# Fitting an antibody to a hydrophobic site with charged edges

The site on this ABM domain-containing protein from Coniochaeta poses a mixed chemical problem. Its helices and strands present nonpolar side chains next to charged ones, so a binder has to cover a greasy surface while accommodating the charges around it.

Target sequence: MAIVDLTAALTLNPGKLKRLLEEFDSISKFVKANEPGVLRYELHRGLPEKNGGADIVIIREIYASEDAQKAHLETPQCQAFIKAMEEEKLCSDVKVVFTATKADLGFASRL

Starting antibody Fv: VH: EVQLVQSGAEVKKPGASVKVSCKASGYLFVLHLIYWVRQAPGQGLEWIGEINIMDLKKNFNEKFKSRATLTVDTSTSTAYLELSSLRSEDTAVYYCARNRSGDYWGQGTLVTVSS VL: DIQMTQSPSSLSASVGDRVTITCKASQNVGSKLAWFQQKPGKAPKGLIRSASTLESGVPSRFSGSGSGTDFTLTISSLQPEDFATYYCQQYYDVPLTFGQGTKVEIK

The structures and binding effects described here all come from computation rather than measurement. Binder residues carry H: for the heavy chain or L: for the light chain, and target residues have no prefix. Numbering is sequential along each chain and follows no antibody scheme.

The starting design, our first baseline, engages the target through CDR-H1 and CDR-H2. Each variant is made from the current baseline and compared with it.

## 1. H:Lys57Glu

H:Lys57Glu comes out behind in the prediction. In the baseline, this CDR-H2 lysine sits near the target's Lys70, putting like charges together. Reversing the charge would be expected to relieve that repulsion, but the variant has no reliably modelled pose, and the old contacts do not explain the loss. The lysine stays.

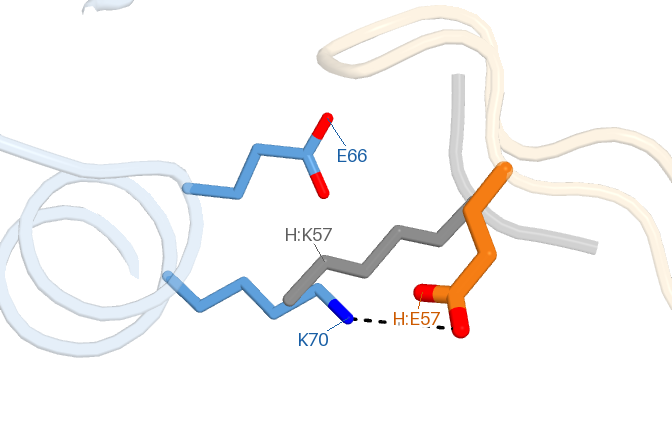
H:Lys57Glu near Glu66 and Lys70, with the old side chain in gray, the new one in orange and target residues in blue. Dashes in these pictures mark polar contacts in a single prediction; a bond that most other predictions lack is treated as absent in the text.

## 2. H:Leu28Gly/H:Asp55Thr

Predicted binding is reduced with H:Leu28Gly/H:Asp55Thr. H:Leu28 in CDR-H1 lies against Cys91, Asp93 and Val94, while H:Asp55 in CDR-H2 rests on Leu73. Glycine removes the leucine side chain and may loosen the loop, and threonine removes a charge. The new pose is uncertain, so neither replacement can be singled out, and both are dropped.

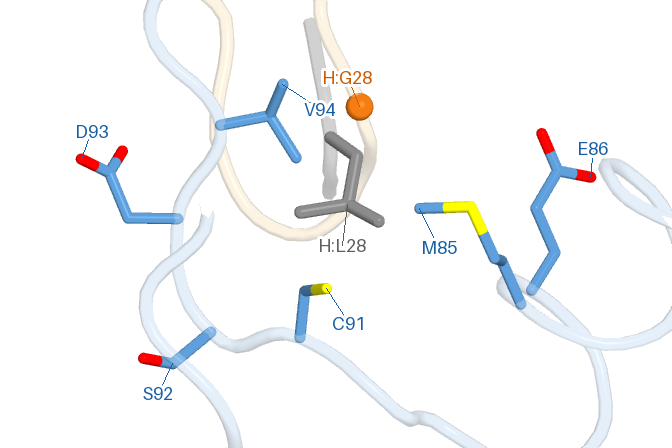
H:Leu28Gly beside Met85, Glu86 and the stretch from Cys91 to Val94.

## 3. H:Leu31Phe

Predicted affinity rises with H:Leu31Phe. The leucine in CDR-H1 reaches only Ile82, whereas phenylalanine keeps that contact and adds Met85 and Val94. Its broad ring spans helix and strand, probably burying nonpolar surface that leucine leaves uncovered. This variant becomes the baseline.

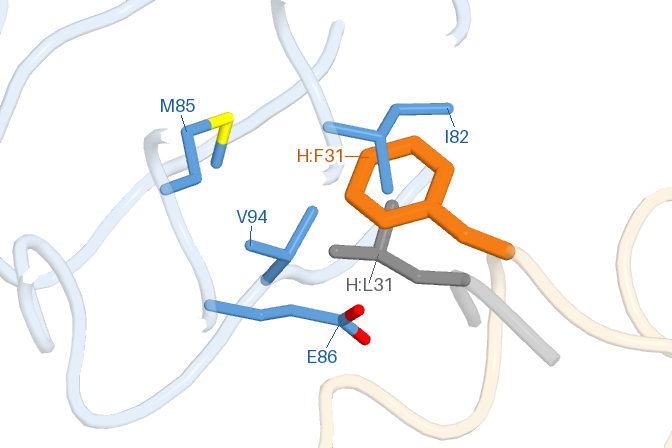
H:Leu31Phe with Ile82, Met85, Glu86 and Val94.

## 4. H:Met54Phe

H:Met54Phe is predicted to weaken binding. In this baseline the CDR-H2 methionine only grazes Gln69 and Phe98, so there might seem to be room for more. Yet phenylalanine yields no dependable pose, perhaps because a rigid ring cannot adapt to the space as methionine does. Methionine is retained.

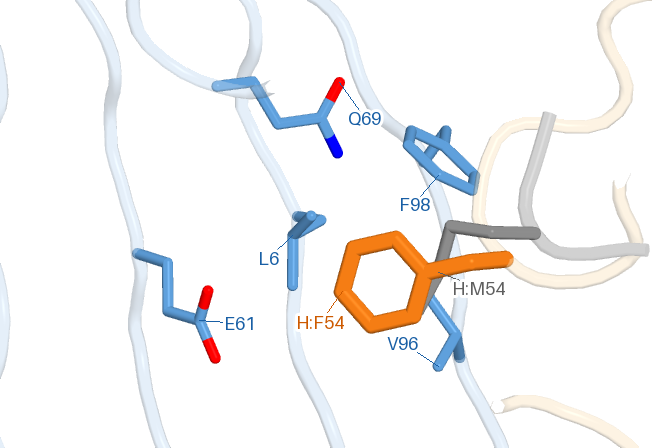
H:Met54Phe among Leu6, Glu61, Gln69, Val96 and Phe98.

## 5. H:Phe31Ile

With H:Phe31Ile, predicted affinity falls sharply. The ring that bridges Ile82, Met85 and Val94 gives way to a shorter side chain, branched close to the backbone, and the complex is no longer modelled with confidence. Isoleucine is amply hydrophobic, so reach and shape are the likelier shortcomings. The baseline stands.

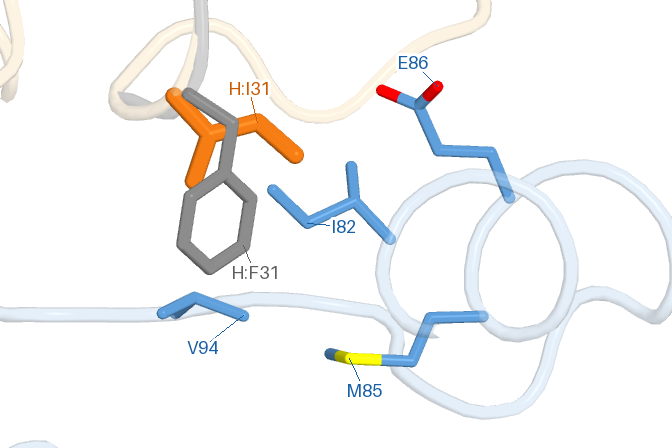
H:Phe31Ile laid onto the earlier design's pose, with Ile82, Met85, Glu86 and Val94.

## 6. H:Phe31Met

H:Phe31Met comes out far behind in the prediction, and phenylalanine stays. Methionine has length, but it lacks the flat face that meets Ile82, Met85 and Val94, and its flexible chain costs more to immobilize. That is an inference, since the variant settles into no clear pose.

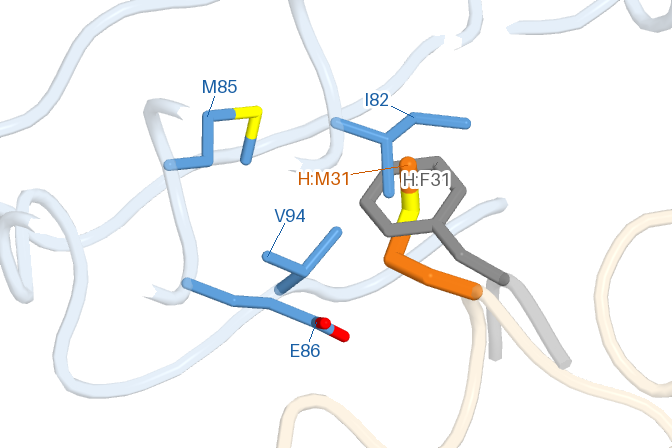
H:Phe31Met next to Ile82, Met85, Glu86 and Val94.

## 7. H:His32Lys/H:Arg98Tyr

The pair H:His32Lys/H:Arg98Tyr is predicted to diminish binding greatly. H:His32 hydrogen-bonds to Glu86 and lies against it, while H:Arg98 in CDR-H3 has no persistent target contact. Lysine could in principle pair with the glutamate, but no trustworthy pose emerges. The cause could be lost histidine geometry, a disturbed CDR-H3 or both, and neither replacement is kept.

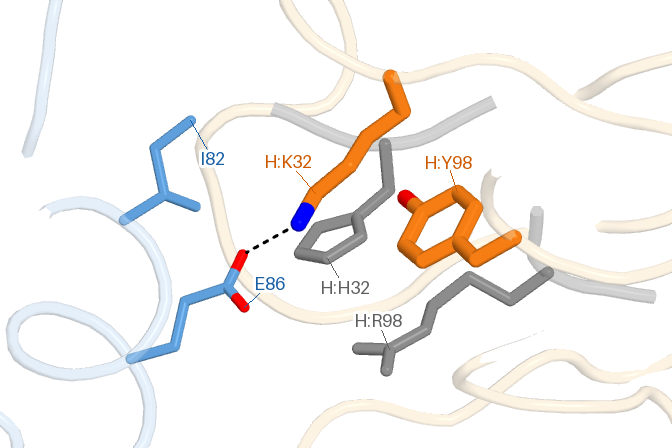
H:His32Lys/H:Arg98Tyr, with the target's Ile82 and Glu86.

## 8. L:Thr53Ile

Predicted binding is improved by L:Thr53Ile. Neither the threonine nor the isoleucine at this CDR-L2 position makes steady contact with the target, so the contacts offer no explanation. An indirect effect within the antibody is possible. The replacement joins H:Phe31 in the baseline.

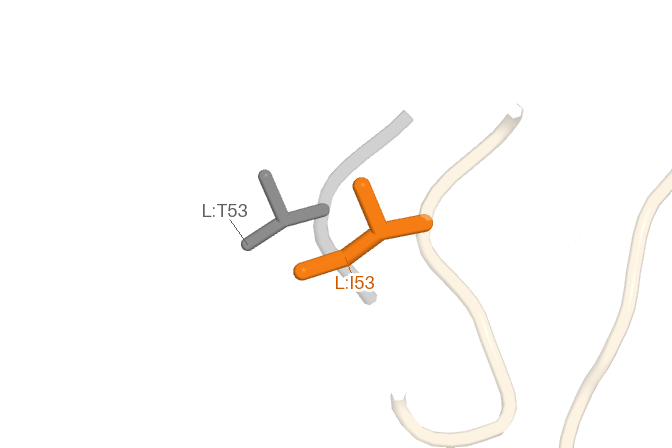
L:Thr53Ile, with no target residue close enough to be drawn.

## 9. H:Val30Met/H:Met54Leu

Predicted affinity drops steeply for H:Val30Met/H:Met54Leu. H:Val30 sits on the strand residues Val94 and Val96, and in the current baseline H:Met54 nestles against Leu73, Val96 and Phe98. Both replacements preserve nonpolar character while changing shape, which suggests a close fit around Val96. Without a reliable pose their effects cannot be separated, and the baseline is kept.

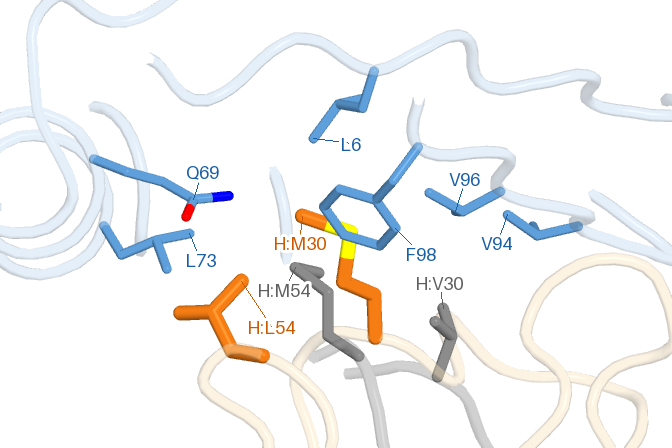
H:Val30Met/H:Met54Leu with Leu6, Gln69, Leu73, Val94, Val96 and Phe98.

## 10. H:Phe31Ile

H:Phe31Ile, now on the baseline carrying L:Ile53, again comes out far behind in the prediction. The ring's packing against Ile82, Met85 and Val94 is given up, with no credible pose in its place. The light-chain replacement evidently does not compensate, and H:Phe31 remains.

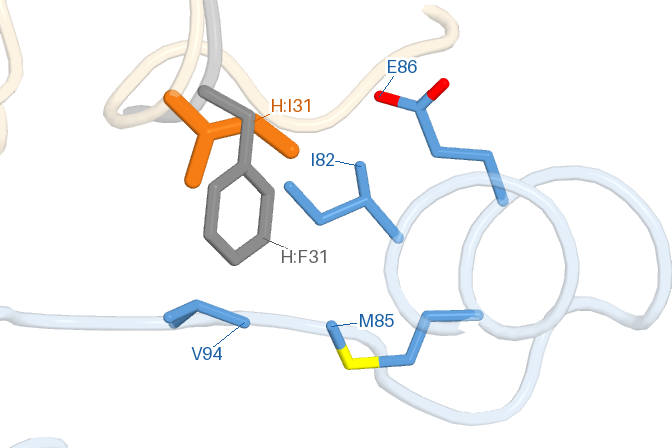
H:Phe31Ile superimposed on the earlier design's pose, beside Ile82, Met85, Glu86 and Val94.

## 11. H:Tyr27Trp/H:Phe31Arg

H:Tyr27Trp/H:Phe31Arg is predicted to weaken binding severely and is discarded. H:Tyr27 in CDR-H1 only brushes Glu86, and tryptophan adds bulk there. Arginine brings a charge to the position facing Ile82, Met85 and Val94, where shedding water would be costly. That is a plausible cause, but the pose is unresolved and tryptophan may contribute too.

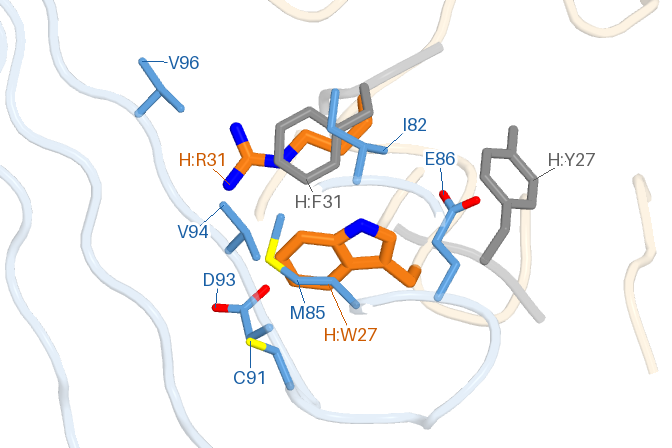
H:Tyr27Trp/H:Phe31Arg laid onto the earlier design's pose, with Ile82, Met85, Glu86, Cys91, Asp93, Val94 and Val96.

## 12. H:Tyr27Lys

Predicted binding is much reduced with H:Tyr27Lys. The antibody adopts a different pose, in which lysine lies against Ser92. The tyrosine's slight contact with Glu86 hardly accounts for so large an effect, so its ring may instead help to hold CDR-H1 in shape. Tyrosine is kept.

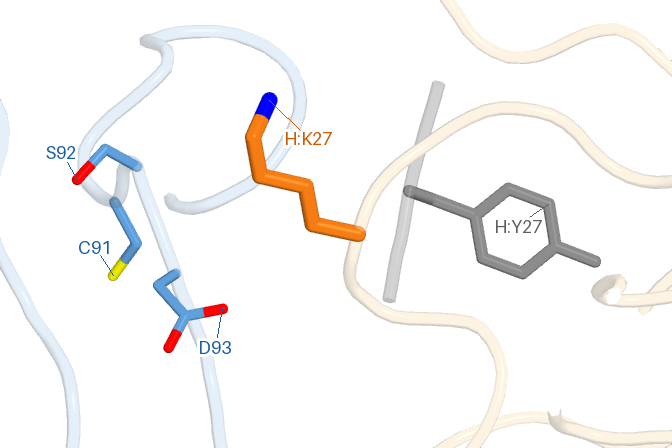
H:Tyr27Lys with the old binder laid onto the new pose, near Cys91, Ser92 and Asp93.

## 13. H:Phe31Met

Repeating H:Phe31Met on the current baseline makes predicted affinity fall heavily. As before, methionine gives no convincing pose, consistent with Ile82, Met85 and Val94 favoring a broad, rigid partner. The baseline is unchanged.

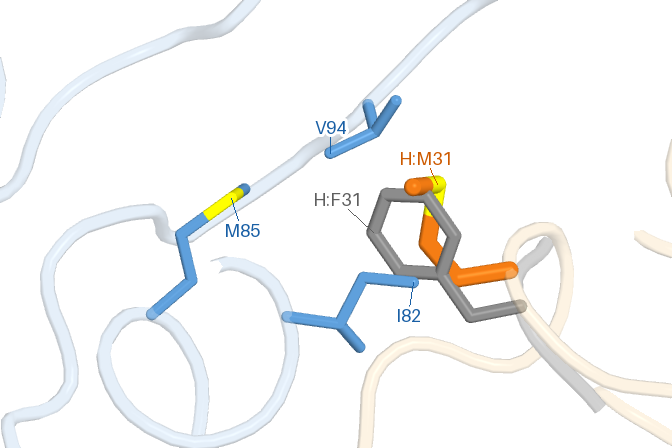
H:Phe31Met with Ile82, Met85 and Val94.

## 14. H:Tyr27Asp

H:Tyr27Asp is predicted to diminish binding markedly. It trades the tyrosine's glancing contact with Glu86 for an uncertain pose. Aspartate might be repelled by Glu86 or Asp93, but lysine also fares poorly here, so loss of the ring is the more economical explanation. H:Tyr27 stays.

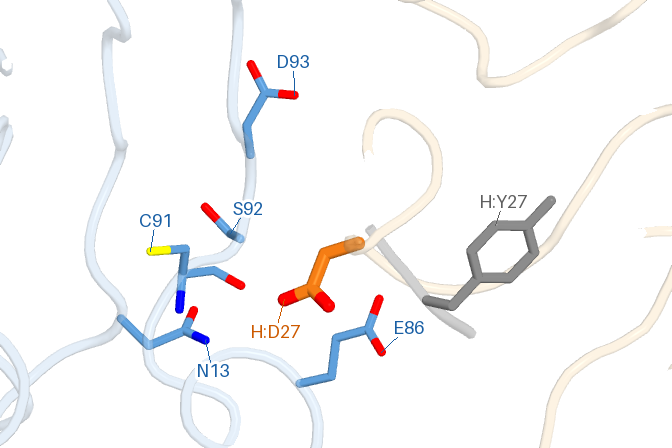
H:Tyr27Asp laid onto the earlier design's pose, with Asn13, Glu86, Cys91, Ser92 and Asp93.

## 15. H:Leu33Tyr/H:Lys57Glu

H:Leu33Tyr/H:Lys57Glu comes out ahead in the prediction. H:Lys57 has no steady target contact in this baseline, whereas the glutamate forms a salt bridge with Lys70. Position H:33 in CDR-H1 makes no lasting target contact as either leucine or tyrosine. Its neighbor H:His32 stops packing against Glu86 but keeps its hydrogen bond.

The salt bridge is an attractive explanation, yet H:Lys57Glu alone reduces predicted binding in variant 1. Its value may depend on H:Tyr33 or on the replacements adopted since then, or the tyrosine may supply the gain itself. The pair enters the baseline together.

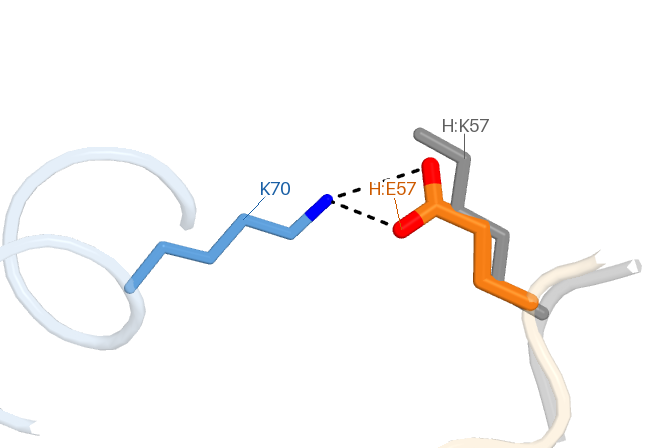
H:Lys57Glu and the target's Lys70.

## 16. H:Phe31His

Predicted affinity falls a long way with H:Phe31His. Histidine keeps a flat aromatic ring opposite Ile82, Met85 and Val94, but a smaller and more polar one, and its pose cannot be assigned reliably. Aromaticity alone seems insufficient on this nonpolar surface, and phenylalanine is retained.

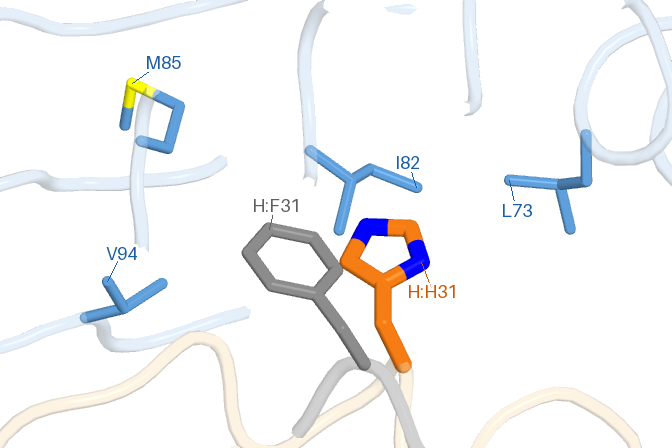
H:Phe31His among Leu73, Ile82, Met85 and Val94.

## 17. H:Leu28Ser

H:Leu28Ser is predicted to weaken binding substantially. In this baseline the leucine lies against Glu86 and Val94, and its backbone hydrogen-bonds to Glu86. Serine could make the same backbone bond, yet no firm pose results. The leucine side chain probably supplies packing that also positions the loop, a reading compatible with the glycine in variant 2. Leucine stays.

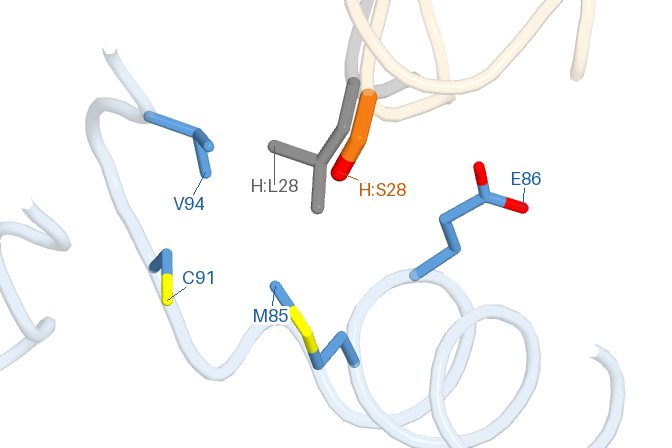
H:Leu28Ser beside Met85, Glu86, Cys91 and Val94.

## What this target wants from a binder

The best design is variant 15, carrying H:Leu31Phe/H:Leu33Tyr/H:Lys57Glu/L:Thr53Ile. It comes out far ahead of the start in the prediction, and its interface is modelled with confidence.

Final sequences: VH: EVQLVQSGAEVKKPGASVKVSCKASGYLFVFHYIYWVRQAPGQGLEWIGEINIMDLEKNFNEKFKSRATLTVDTSTSTAYLELSSLRSEDTAVYYCARNRSGDYWGQGTLVTVSS VL: DIQMTQSPSSLSASVGDRVTITCKASQNVGSKLAWFQQKPGKAPKGLIRSASILESGVPSRFSGSGSGTDFTLTISSLQPEDFATYYCQQYYDVPLTFGQGTKVEIK

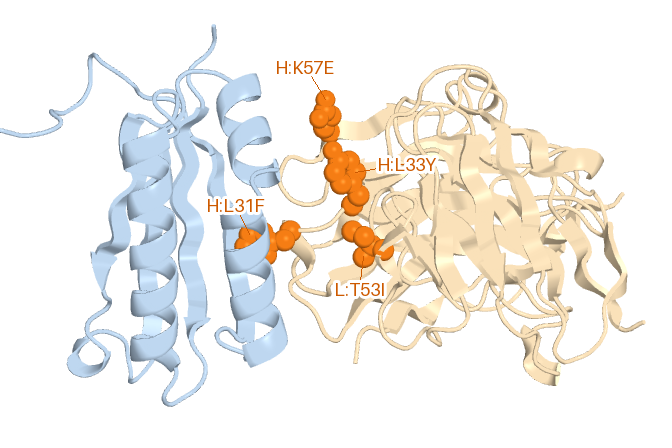
The final complex, with the target in pale blue, the binder in pale orange and side chains that differ from the start as orange spheres.

The predictions favor a closely fitted nonpolar center. The clearest preference is for a large, nonpolar aromatic ring at H:31, spanning Ile82, Met85 and Val94. Around it, H:Leu28 covers Val94, compact H:Val30 meets Val94 and Val96, and flexible H:Met54 fits against Leu73, Val96 and Phe98. H:Asp55 also rests on Phe98.

At the edges, the favored design offers Glu86 hydrogen bonds from H:His32 and the H:Leu28 backbone, and pairs Lys70 with H:Glu57. That glutamate is favored only in the later background, alongside H:Tyr33. Both H:Tyr33 and L:Ile53 belong to the best design without steadily touching the target.

The predictions argue against aliphatic or polar substitutes for H:Phe31, a small residue at H:28, a ring at H:54 and either charge in place of H:Tyr27. Evidence for keeping H:Val30, H:His32 and H:Asp55 is less direct, because each is replaced only as part of a pair.